Engineer: The target is the HTH-type transcriptional repressor RghR.

Target sequence: MTKETFGEYIRRLREERNLPLRKVAAQLDVDTSTLSKVERGERPMSIDYLKPLSQILKIDYKELQVRFLADSINANYGKLEYLEDGLDEVINQIKKNKK

Starting minibinder sequence: SADKELREVAKKIGEEAEKIFKESKDKEERSKKIKALKKELKKKLKKFKGKKLSKKIKIRAQDLLDILEEGSSNEPESDEQIKDFIKDIPRFLQ

Modelled complex:
Amino acid sequence: MTKETFGEYIRRLREERNLPLRKVAAQLDVDTSTLSKVERGERPMSIDYLKPLSQILKIDYKELQVRFLADSINANYGKLEYLEDGLDEVINQIKKNKK
Amino acid sequence: SADKELREVAKKIGEEAEKIFKESKDKEERSKKIKALKKELKKKLKKFKGKKLSKKIKIRAQDLLDILEEGSSNEPESDEQIKDFIKDIPRFLQ
């Protein structure tokens, strides 16, 4: 399978687990139509959904967060000529703050 | 196949919704016709529950039905809601 968007990934996992969209949306306290748009990539996903989704879908939270972040960066900044240089700088700043 | 039939129903309803949006005289007429079209789509989705749909399409058909039920109200449909409907319906069962 080729690479999915993050929303498509969530939709696939939910559908594989036979979870109705309505029930997942209720657990996230959002409208069913809103979650549908998130899954189809028509609305950005709130980071507040990551932890509940990992629990509902029974997947590793770190894996979900990393995949969400990668998808978001590529979608918003993937065409920037110096993206890799910018990400290197972010990594450097993160490492400084941990010390 | 039942999958193909349902996708074609959705496509035709999307096309009719677009025609209604372009050709209706005013917002009130558009809203009324779109509400009727949404009601028709709900009836067809319920009819297809008894057919041999693939697992993927069966789940998506139920999800679409739930969205349509959630969105039912006595309030007029806005042009933005109608545009969303036109855009979303052909895509939803793919």
């Amino acid at each position: 399978m080729t690479k999915e968007t993050f929303g498509e990934y969530i939709r696939r996992l939910r559908e594989e687990r036979n979870l109705p969209l309505r029930k997942v949306a209720a657990q996230l306290d959002v409208d069913t139509s809103t979650l549908s748009k998130v899954e189809r990539g028509e609305r950005p996903m709130s980071i507040d959904y990551l932890k509940p989704l990992s629990q509902i879908l029974k997947i590793d939270y770190k894996e979900l967060q990393v995949r969400f972040l990668a998808d978001s960066i590529n979608a918003n900044y993937g065409k920037l000529e110096y993206l890799e240089d910018g990400l290197d700088e972010v990594i450097n700043q993160i490492k400084k703050n941990k010390k | 196949s039942a999958d193909k039939e349902l996708r074609e129903v959705a496509k035709k309803i999307g096309e009719e919704a677009e025609k209604i949006f372009k050709e209706s005289k005013d917002k009130e007429e558009r809203s009324k016709k779109i509400k009727a079209l949404k009601k028709e789509l709900k009836k067809k989705l319920k009819k297809f529950k008894g057919k041999k749909l693939s697992k993927k399409i069966k789940i998506r058909a139920q999800d679409l039905l739930d969205i349509l039920e959630e969105g039912s109200s006595n309030e007029p449909e806005s042009d933005e809601q109608i545009k969303d409907f036109i855009k979303d319906i052909p895509r939803f069962l793919q």

All structures and binding outcomes here are computed predictions, not measurements.

The first trial changes the binder by Lys55→Tyr + Glu70→Lys + Phe92→Tyr. What happens?

Analyst: All three original residues make hydrogen bonds: Lys55 to target Asn18, Glu70 to target Thr32 and Ser33, and the Phe92 backbone to target Arg11. The variant ranks far lower than the start and has no reliable binding pose. Losing the Glu70 bonds may contribute, but the mutations cannot be judged separately.

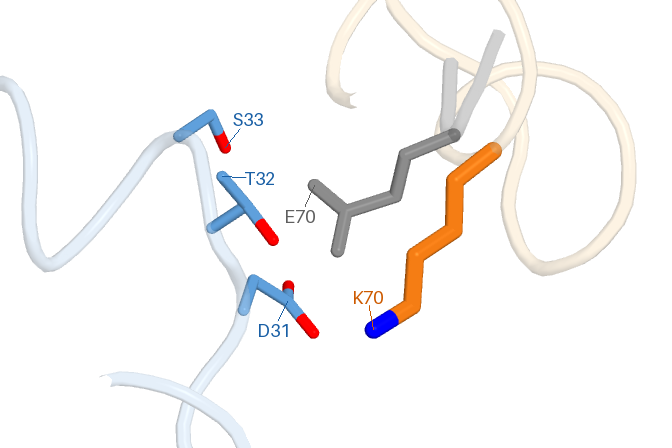
Glu70→Lys is overlaid on the earlier pose, with the old side chain gray, the new one orange, and target Asp31, Thr32 and Ser33 blue. The close-ups each come from a single predicted structure, whose polar contacts are dashed; the text counts only contacts that most of the models share.

Engineer: What about Lys55→Tyr + Arg60→Asn + Phe92→Tyr?

Analyst: The same tyrosines now accompany a change at Arg60, which forms a salt bridge with target Glu15 and lies against target Arg11. The predicted effect is strongly negative. No dependable pose emerges, and either the missing bridge or the shared tyrosines could be responsible.

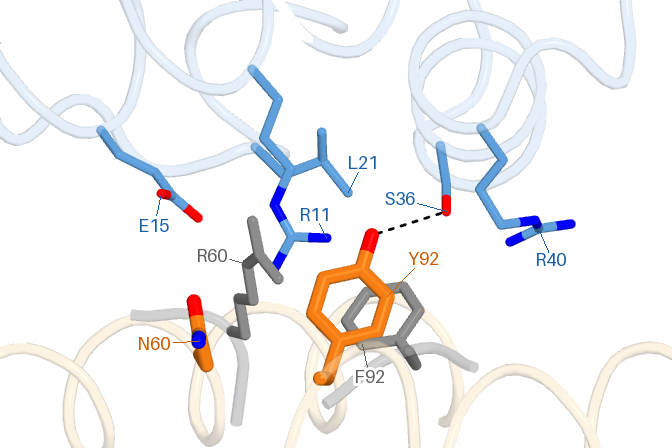
Phe92→Tyr and Arg60→Asn are shown with target residues including Arg11, Glu15 and Arg40.

Engineer: How does Lys55→Asn + Asp88→Glu + Phe92→Asp fare?

Analyst: Besides the partners of target Asn18 and Arg11, this replaces Asp88, which pairs with target Arg40 near target Glu42. It ranks far lower, with its placement uncertain. Swapping an aromatic ring for a charge might unsettle the binder's fourth helix, though that change is not isolated.

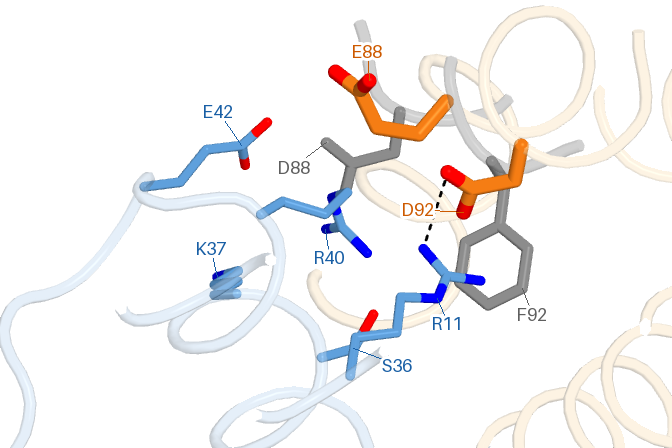
Asp88→Glu and Phe92→Asp appear with target residues including Arg11, Arg40 and Glu42.

Engineer: And Lys56→His alone?

Analyst: Lys56, in the binder's third helix, only grazes target Glu15. The variant is expected to be a weaker binder, so the start remains the best design so far. Its pose is unreliable, and so faint an original contact does not explain the drop.

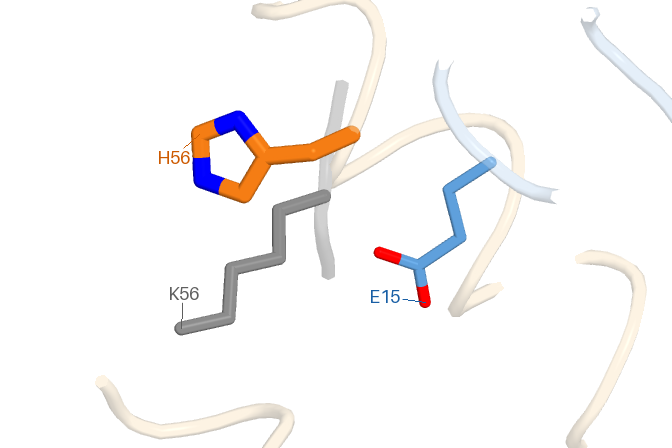
Lys56→His is shown beside target Glu15.

Engineer: What does Ile59→Leu do on that helix?

Analyst: Ile59 rests against target Glu15. With leucine, the design ranks higher and becomes the best design so far. Leu59 keeps that contact and also reaches Asn18 and Pro20 in the adjoining target loop, while binder Lys55 trades its hydrogen bond to Asn18 for packing. Leucine branches farther from the backbone than isoleucine, which probably puts its bulk where it fits this surface better.

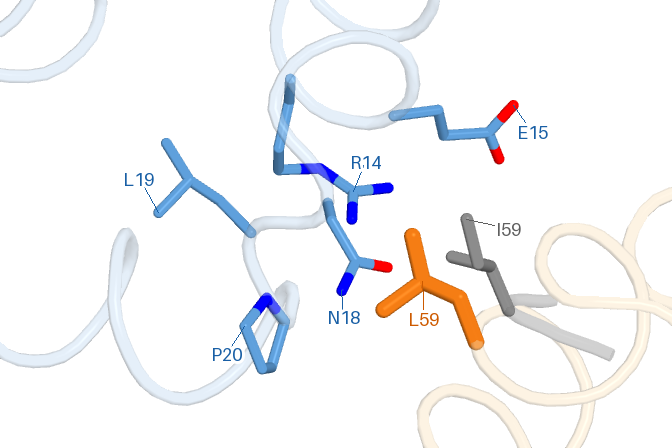
Ile59→Leu is shown among target Arg14, Glu15, Asn18, Leu19 and Pro20.

Engineer: From that design, what comes of Leu59→Val + Arg60→Asn + Asp66→Pro?

Analyst: Leu59 has the packing just described, while Arg60 and Asp66 form salt bridges with target Glu15 and Arg22, respectively. The predicted effect is large and negative, with no trustworthy pose. Both bridging charges are gone and proline tends to break helices, so several causes are plausible.

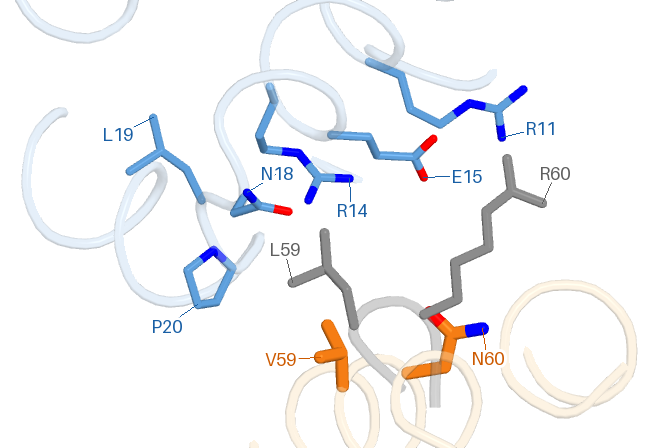
Leu59→Val and Arg60→Asn appear with target residues including Glu15, Asn18 and Pro20.

Engineer: How about Lys55→Glu + Leu59→Phe + Arg60→Trp?

Analyst: Together, the old residues cover target Glu15, Asn18 and Pro20. This variant ranks far lower and cannot be placed with confidence. Two bulky rings may crowd the patch, and the charge changes may suit target Glu15 poorly.

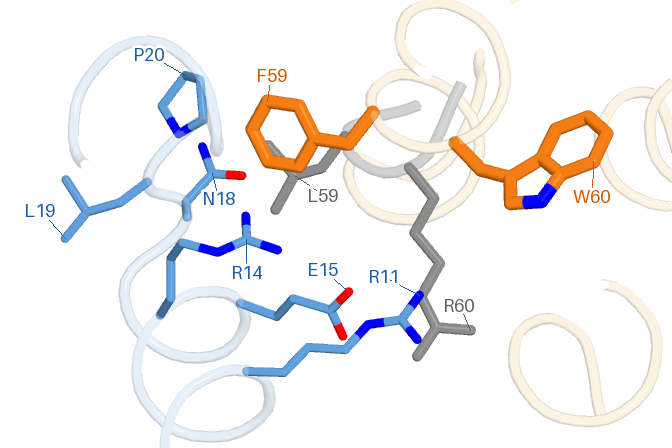
Leu59→Phe and Arg60→Trp are overlaid on the earlier pose near target residues including Glu15, Asn18 and Pro20.

Engineer: What is predicted for Arg60→Ala + Asp63→Gln + Asp84→Trp?

Analyst: Each old residue makes a salt bridge: Arg60 to target Glu15, Asp63 to target Arg14, and Asp84 to target Lys37. Asp63 also hydrogen-bonds to the backbone of target Leu21. A much weaker binder is expected, and its pose is unresolved. Removing these charge pairs together is a likely cause, though their individual shares are unknown.

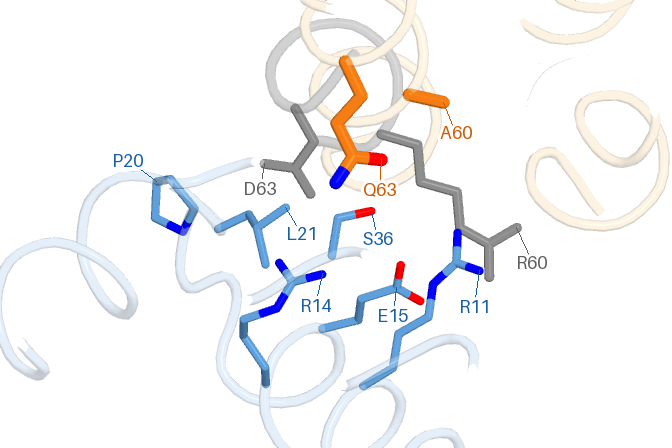
Asp63→Gln and Arg60→Ala are laid onto the earlier pose with target residues including Arg14, Glu15 and Leu21.

Engineer: And Lys35→Ser + Leu59→Asn + Lys87→Gly?

Analyst: Lys35, in the second helix, has no lasting target contact, and Lys87, in the fourth, just brushes target Glu42. Leu59 sits against target Glu15, Asn18 and Pro20. The design ranks far lower, without a dependable pose. I suspect polar asparagine replaces leucine's packing poorly, but this trial cannot single it out.

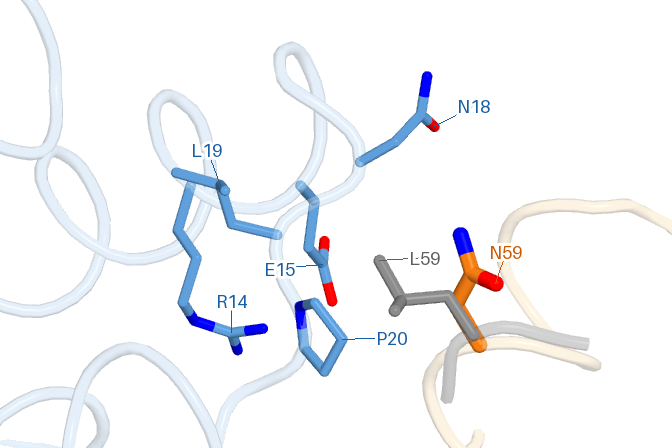
Leu59→Asn is shown with target Arg14, Glu15, Asn18, Leu19 and Pro20.

Engineer: What happens with Asn74→Gly?

Analyst: Asn74 lies in a binder loop with no consistent target partner. The ranking is about the same, and the mutation is not kept. Glycine finds no partner either, which may explain the result. Elsewhere, binder Ile67 gains contact with target Ser33, and the backbone hydrogen bond to target Arg11, made by binder Arg91 in the best design so far, shifts to Phe92.

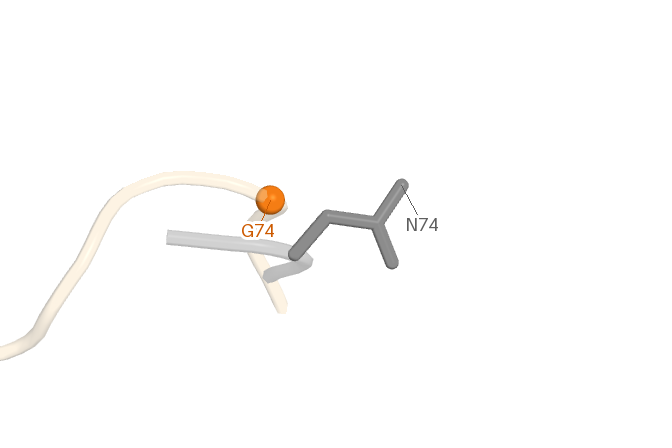
Asn74→Gly is shown with no target residue near enough to draw.

Engineer: How does Arg60→His + Asp66→Thr + Arg91→Trp compare?

Analyst: Arg60 and Asp66 pair with target Glu15 and Arg22. Arg91, besides its backbone bond, lies against the similarly charged target Arg40. The predicted effect is negative. His60 hydrogen-bonds to target Arg11 and Glu15, Thr66 still touches target Arg22, and Trp91 spreads over target Arg11, Glu39 and Arg40. These contacts apparently fail to make up for losing both salt bridges and a hydrogen bond from binder Glu70 to target Ser33.

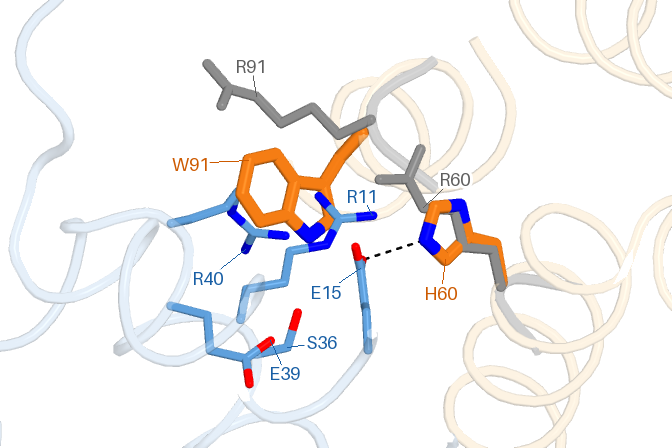
Arg91→Trp and Arg60→His appear with target Arg11, Glu15, Ser36, Glu39 and Arg40.

Engineer: What about Leu59→Val by itself?

Analyst: Leucine spans target Glu15, Asn18 and Pro20. Valine ranks far lower, retaining only a glancing contact with Asn18. It is shorter and, like isoleucine, branches next to the backbone. That suggests this position needs reach and shape as well as hydrophobicity.

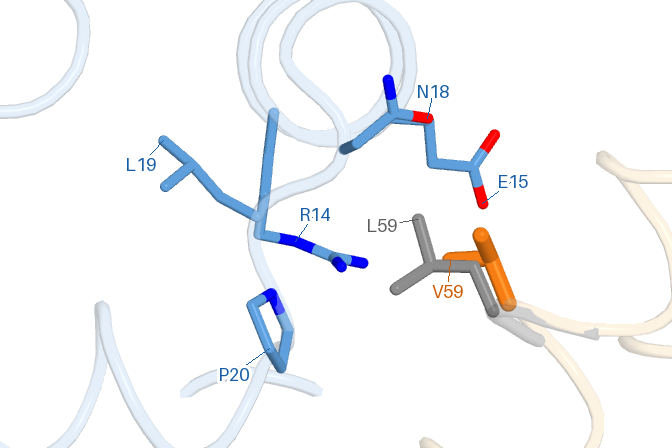
Leu59→Val is shown against target Arg14, Glu15, Asn18, Leu19 and Pro20.

Engineer: And Ile67→Asn?

Analyst: Ile67, on the third helix, nestles against target Leu21 and Thr32. The variant is expected to be a much weaker binder. Asn67 only skims target Thr32 and Ser33, and binder Glu70 loses a hydrogen bond to Ser33, although the binder's Phe92 backbone gains one to target Arg11. The likely cost is the lost nonpolar contact with target Leu21, which a small amide cannot readily supply.

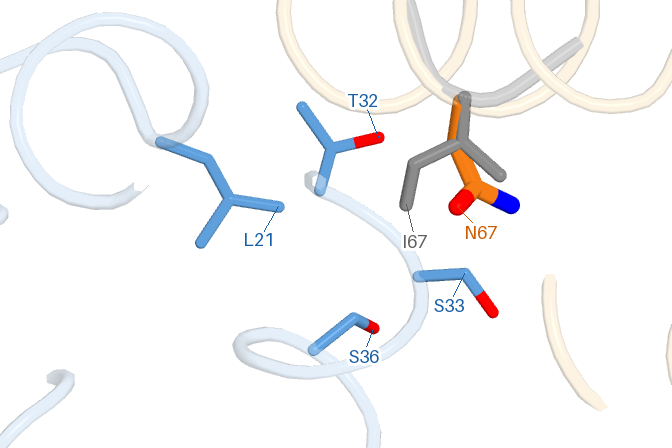
Ile67→Asn appears with target Leu21, Thr32, Ser33 and Ser36.

Engineer: What follows from Lys49→Leu + Ile57→Gln + Glu75→Lys?

Analyst: These sit in the binder's second helix, third helix and a loop, respectively, and none holds a contact with the target. The predicted effect is roughly neutral, so they are not carried forward. The replacements also stay out of the interface, probably the reason so little changes.

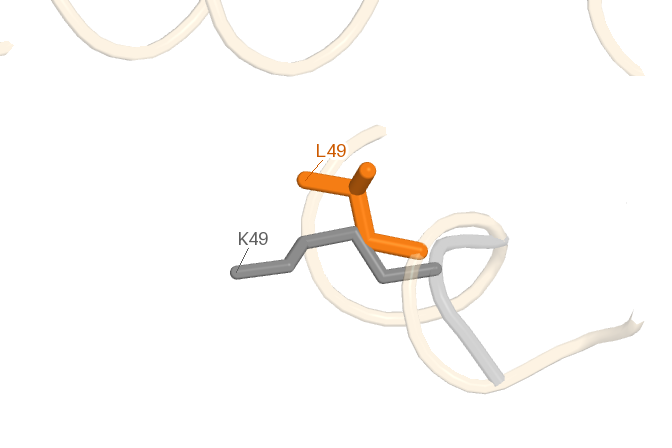
Lys49→Leu is shown without target residues, as none is close enough.

Engineer: What does Glu75→Lys do alone?

Analyst: Glu75 has no regular partner on the target. The design ranks about level with the best design so far, which stays in place. Lys75 has no partner either, so this loop position seems to tolerate either charge.

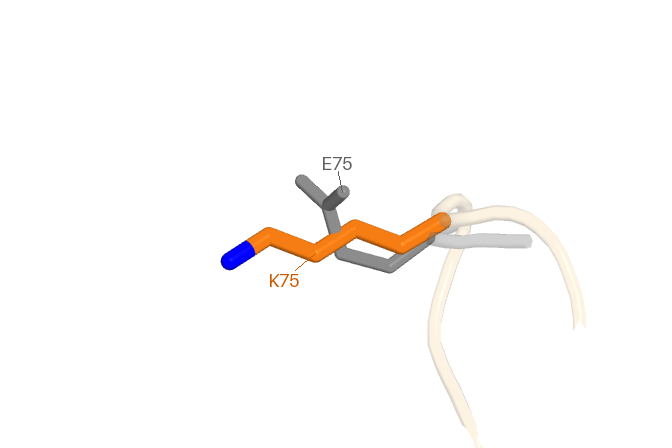
Glu75→Lys appears with no target residue within drawing range.

Engineer: How does Lys87→Gly + Pro90→Ala + Arg91→Ser fare?

Analyst: All are in the fourth helix. Lys87 lightly touches target Glu42, Pro90 has no stable target contact, and Arg91 lies against target Arg40 while its backbone bonds to target Arg11. The predicted effect is positive, and all three mutations join Leu59 in the best design so far.

Ser91 keeps both contacts and adds another hydrogen bond to target Arg11. Gly87 grazes target Arg40, Ala90 stays off the interface, and binder Asp88 gains a hydrogen bond to target Ser36. Removing a positive charge beside target Arg40 may ease repulsion, and replacing proline may steady the helix, but no single mutation can take the credit.

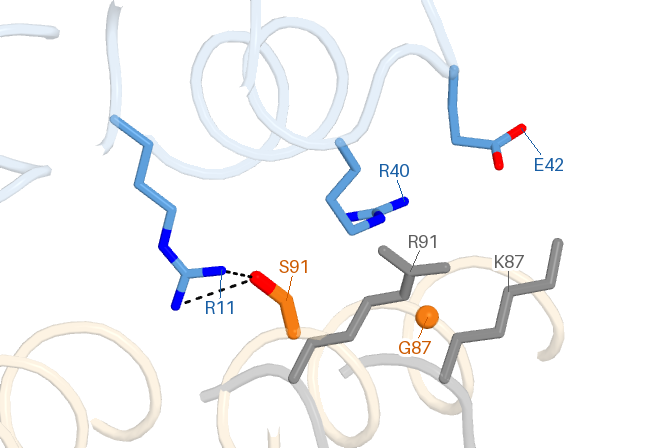
Arg91→Ser and Lys87→Gly are shown with target Arg11, Arg40 and Glu42.

Engineer: On that background, what about Asp66→Gln?

Analyst: Asp66 lies against target Arg22 and forms a salt bridge with it. The variant ranks far lower. Glutamine still touches the arginine but cannot pair with its charge, and binder Glu70 loses its hydrogen bonds to target Ser33 and its packing against target Asp31. The bridge may help seat this end of the helix, consistent with the lower ranks of the combinations containing Thr66 or Pro66.

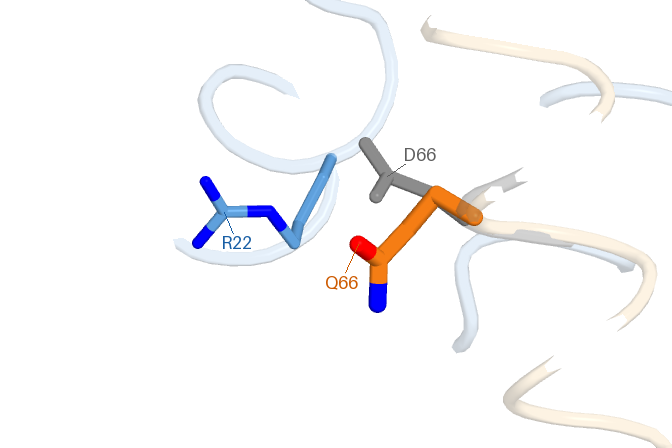
Asp66→Gln is shown beside target Arg22.

Engineer: And Gly87→Lys?

Analyst: Gly87 makes only marginal contact with target Arg40. Restoring lysine leaves the ranking essentially unchanged, so glycine stays. Lys87 rests against target Arg40 and Glu42 and forms a salt bridge with the latter, yet these contacts bring no clear predicted benefit. The earlier gain therefore probably owes more to Ala90, Ser91 or both.

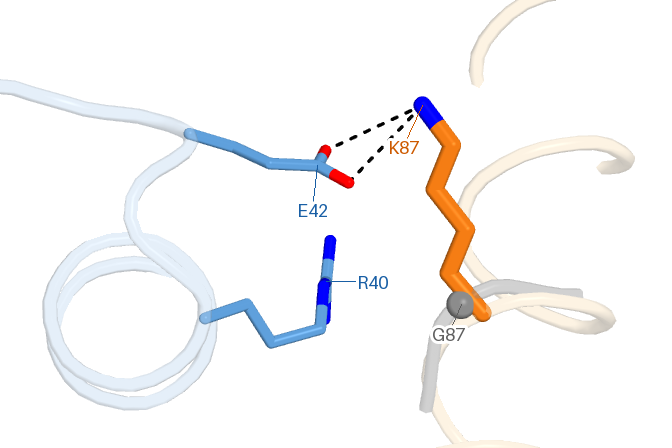
Gly87→Lys appears with target Arg40 and Glu42.

Engineer: Which design is best overall?

Analyst: The one carrying Ile59→Leu + Lys87→Gly + Pro90→Ala + Arg91→Ser. It ranks far higher than the start, and its interface is predicted with confidence.

Final sequence: SADKELREVAKKIGEEAEKIFKESKDKEERSKKIKALKKELKKKLKKFKGKKLSKKIKLRAQDLLDILEEGSSNEPESDEQIKDFIGDIASFLQ

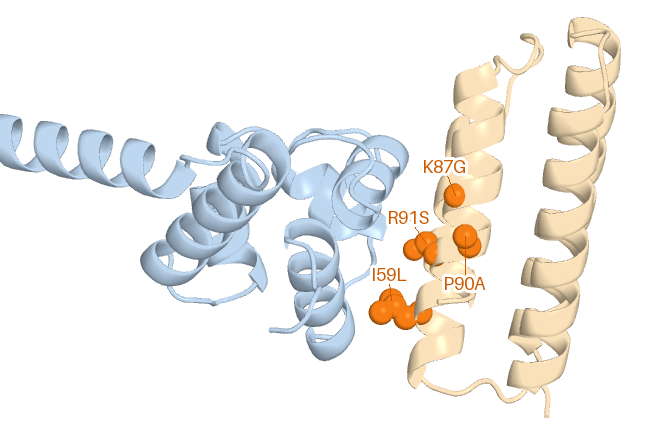
The final complex shows the target in pale blue and the binder in pale orange, with side chains that differ from the start as orange spheres.

Engineer: What does this target want from a binder?

Analyst: The predictions favor a third helix that combines well-fitted nonpolar side chains with acids facing the target's arginines. Single mutations give the clearest support for leucine at binder position 59 against target Glu15, Asn18 and Pro20, a negative charge at 66 for target Arg22, and a hydrophobic residue such as isoleucine at 67 against target Leu21.

They also favor keeping the binder's polar network: Arg60 with target Glu15, Asp63 with target Arg14, Glu70 with target Thr32 and Ser33, and Asp84 and Asp88 at target Lys37 and Arg40. These residues change only in combinations, so their individual importance is less certain. On the fourth helix, the favored arrangement has alanine at 90 and a small, neutral hydrogen-bonding side chain at 91, near target Arg11 and Arg40.

Binder positions 74, 75 and 87 tolerate the changes tried. The predictions argue against shortening residue 59, neutralizing 66, putting a small polar residue at 67 or histidine at 56, and giving up several salt bridges at once.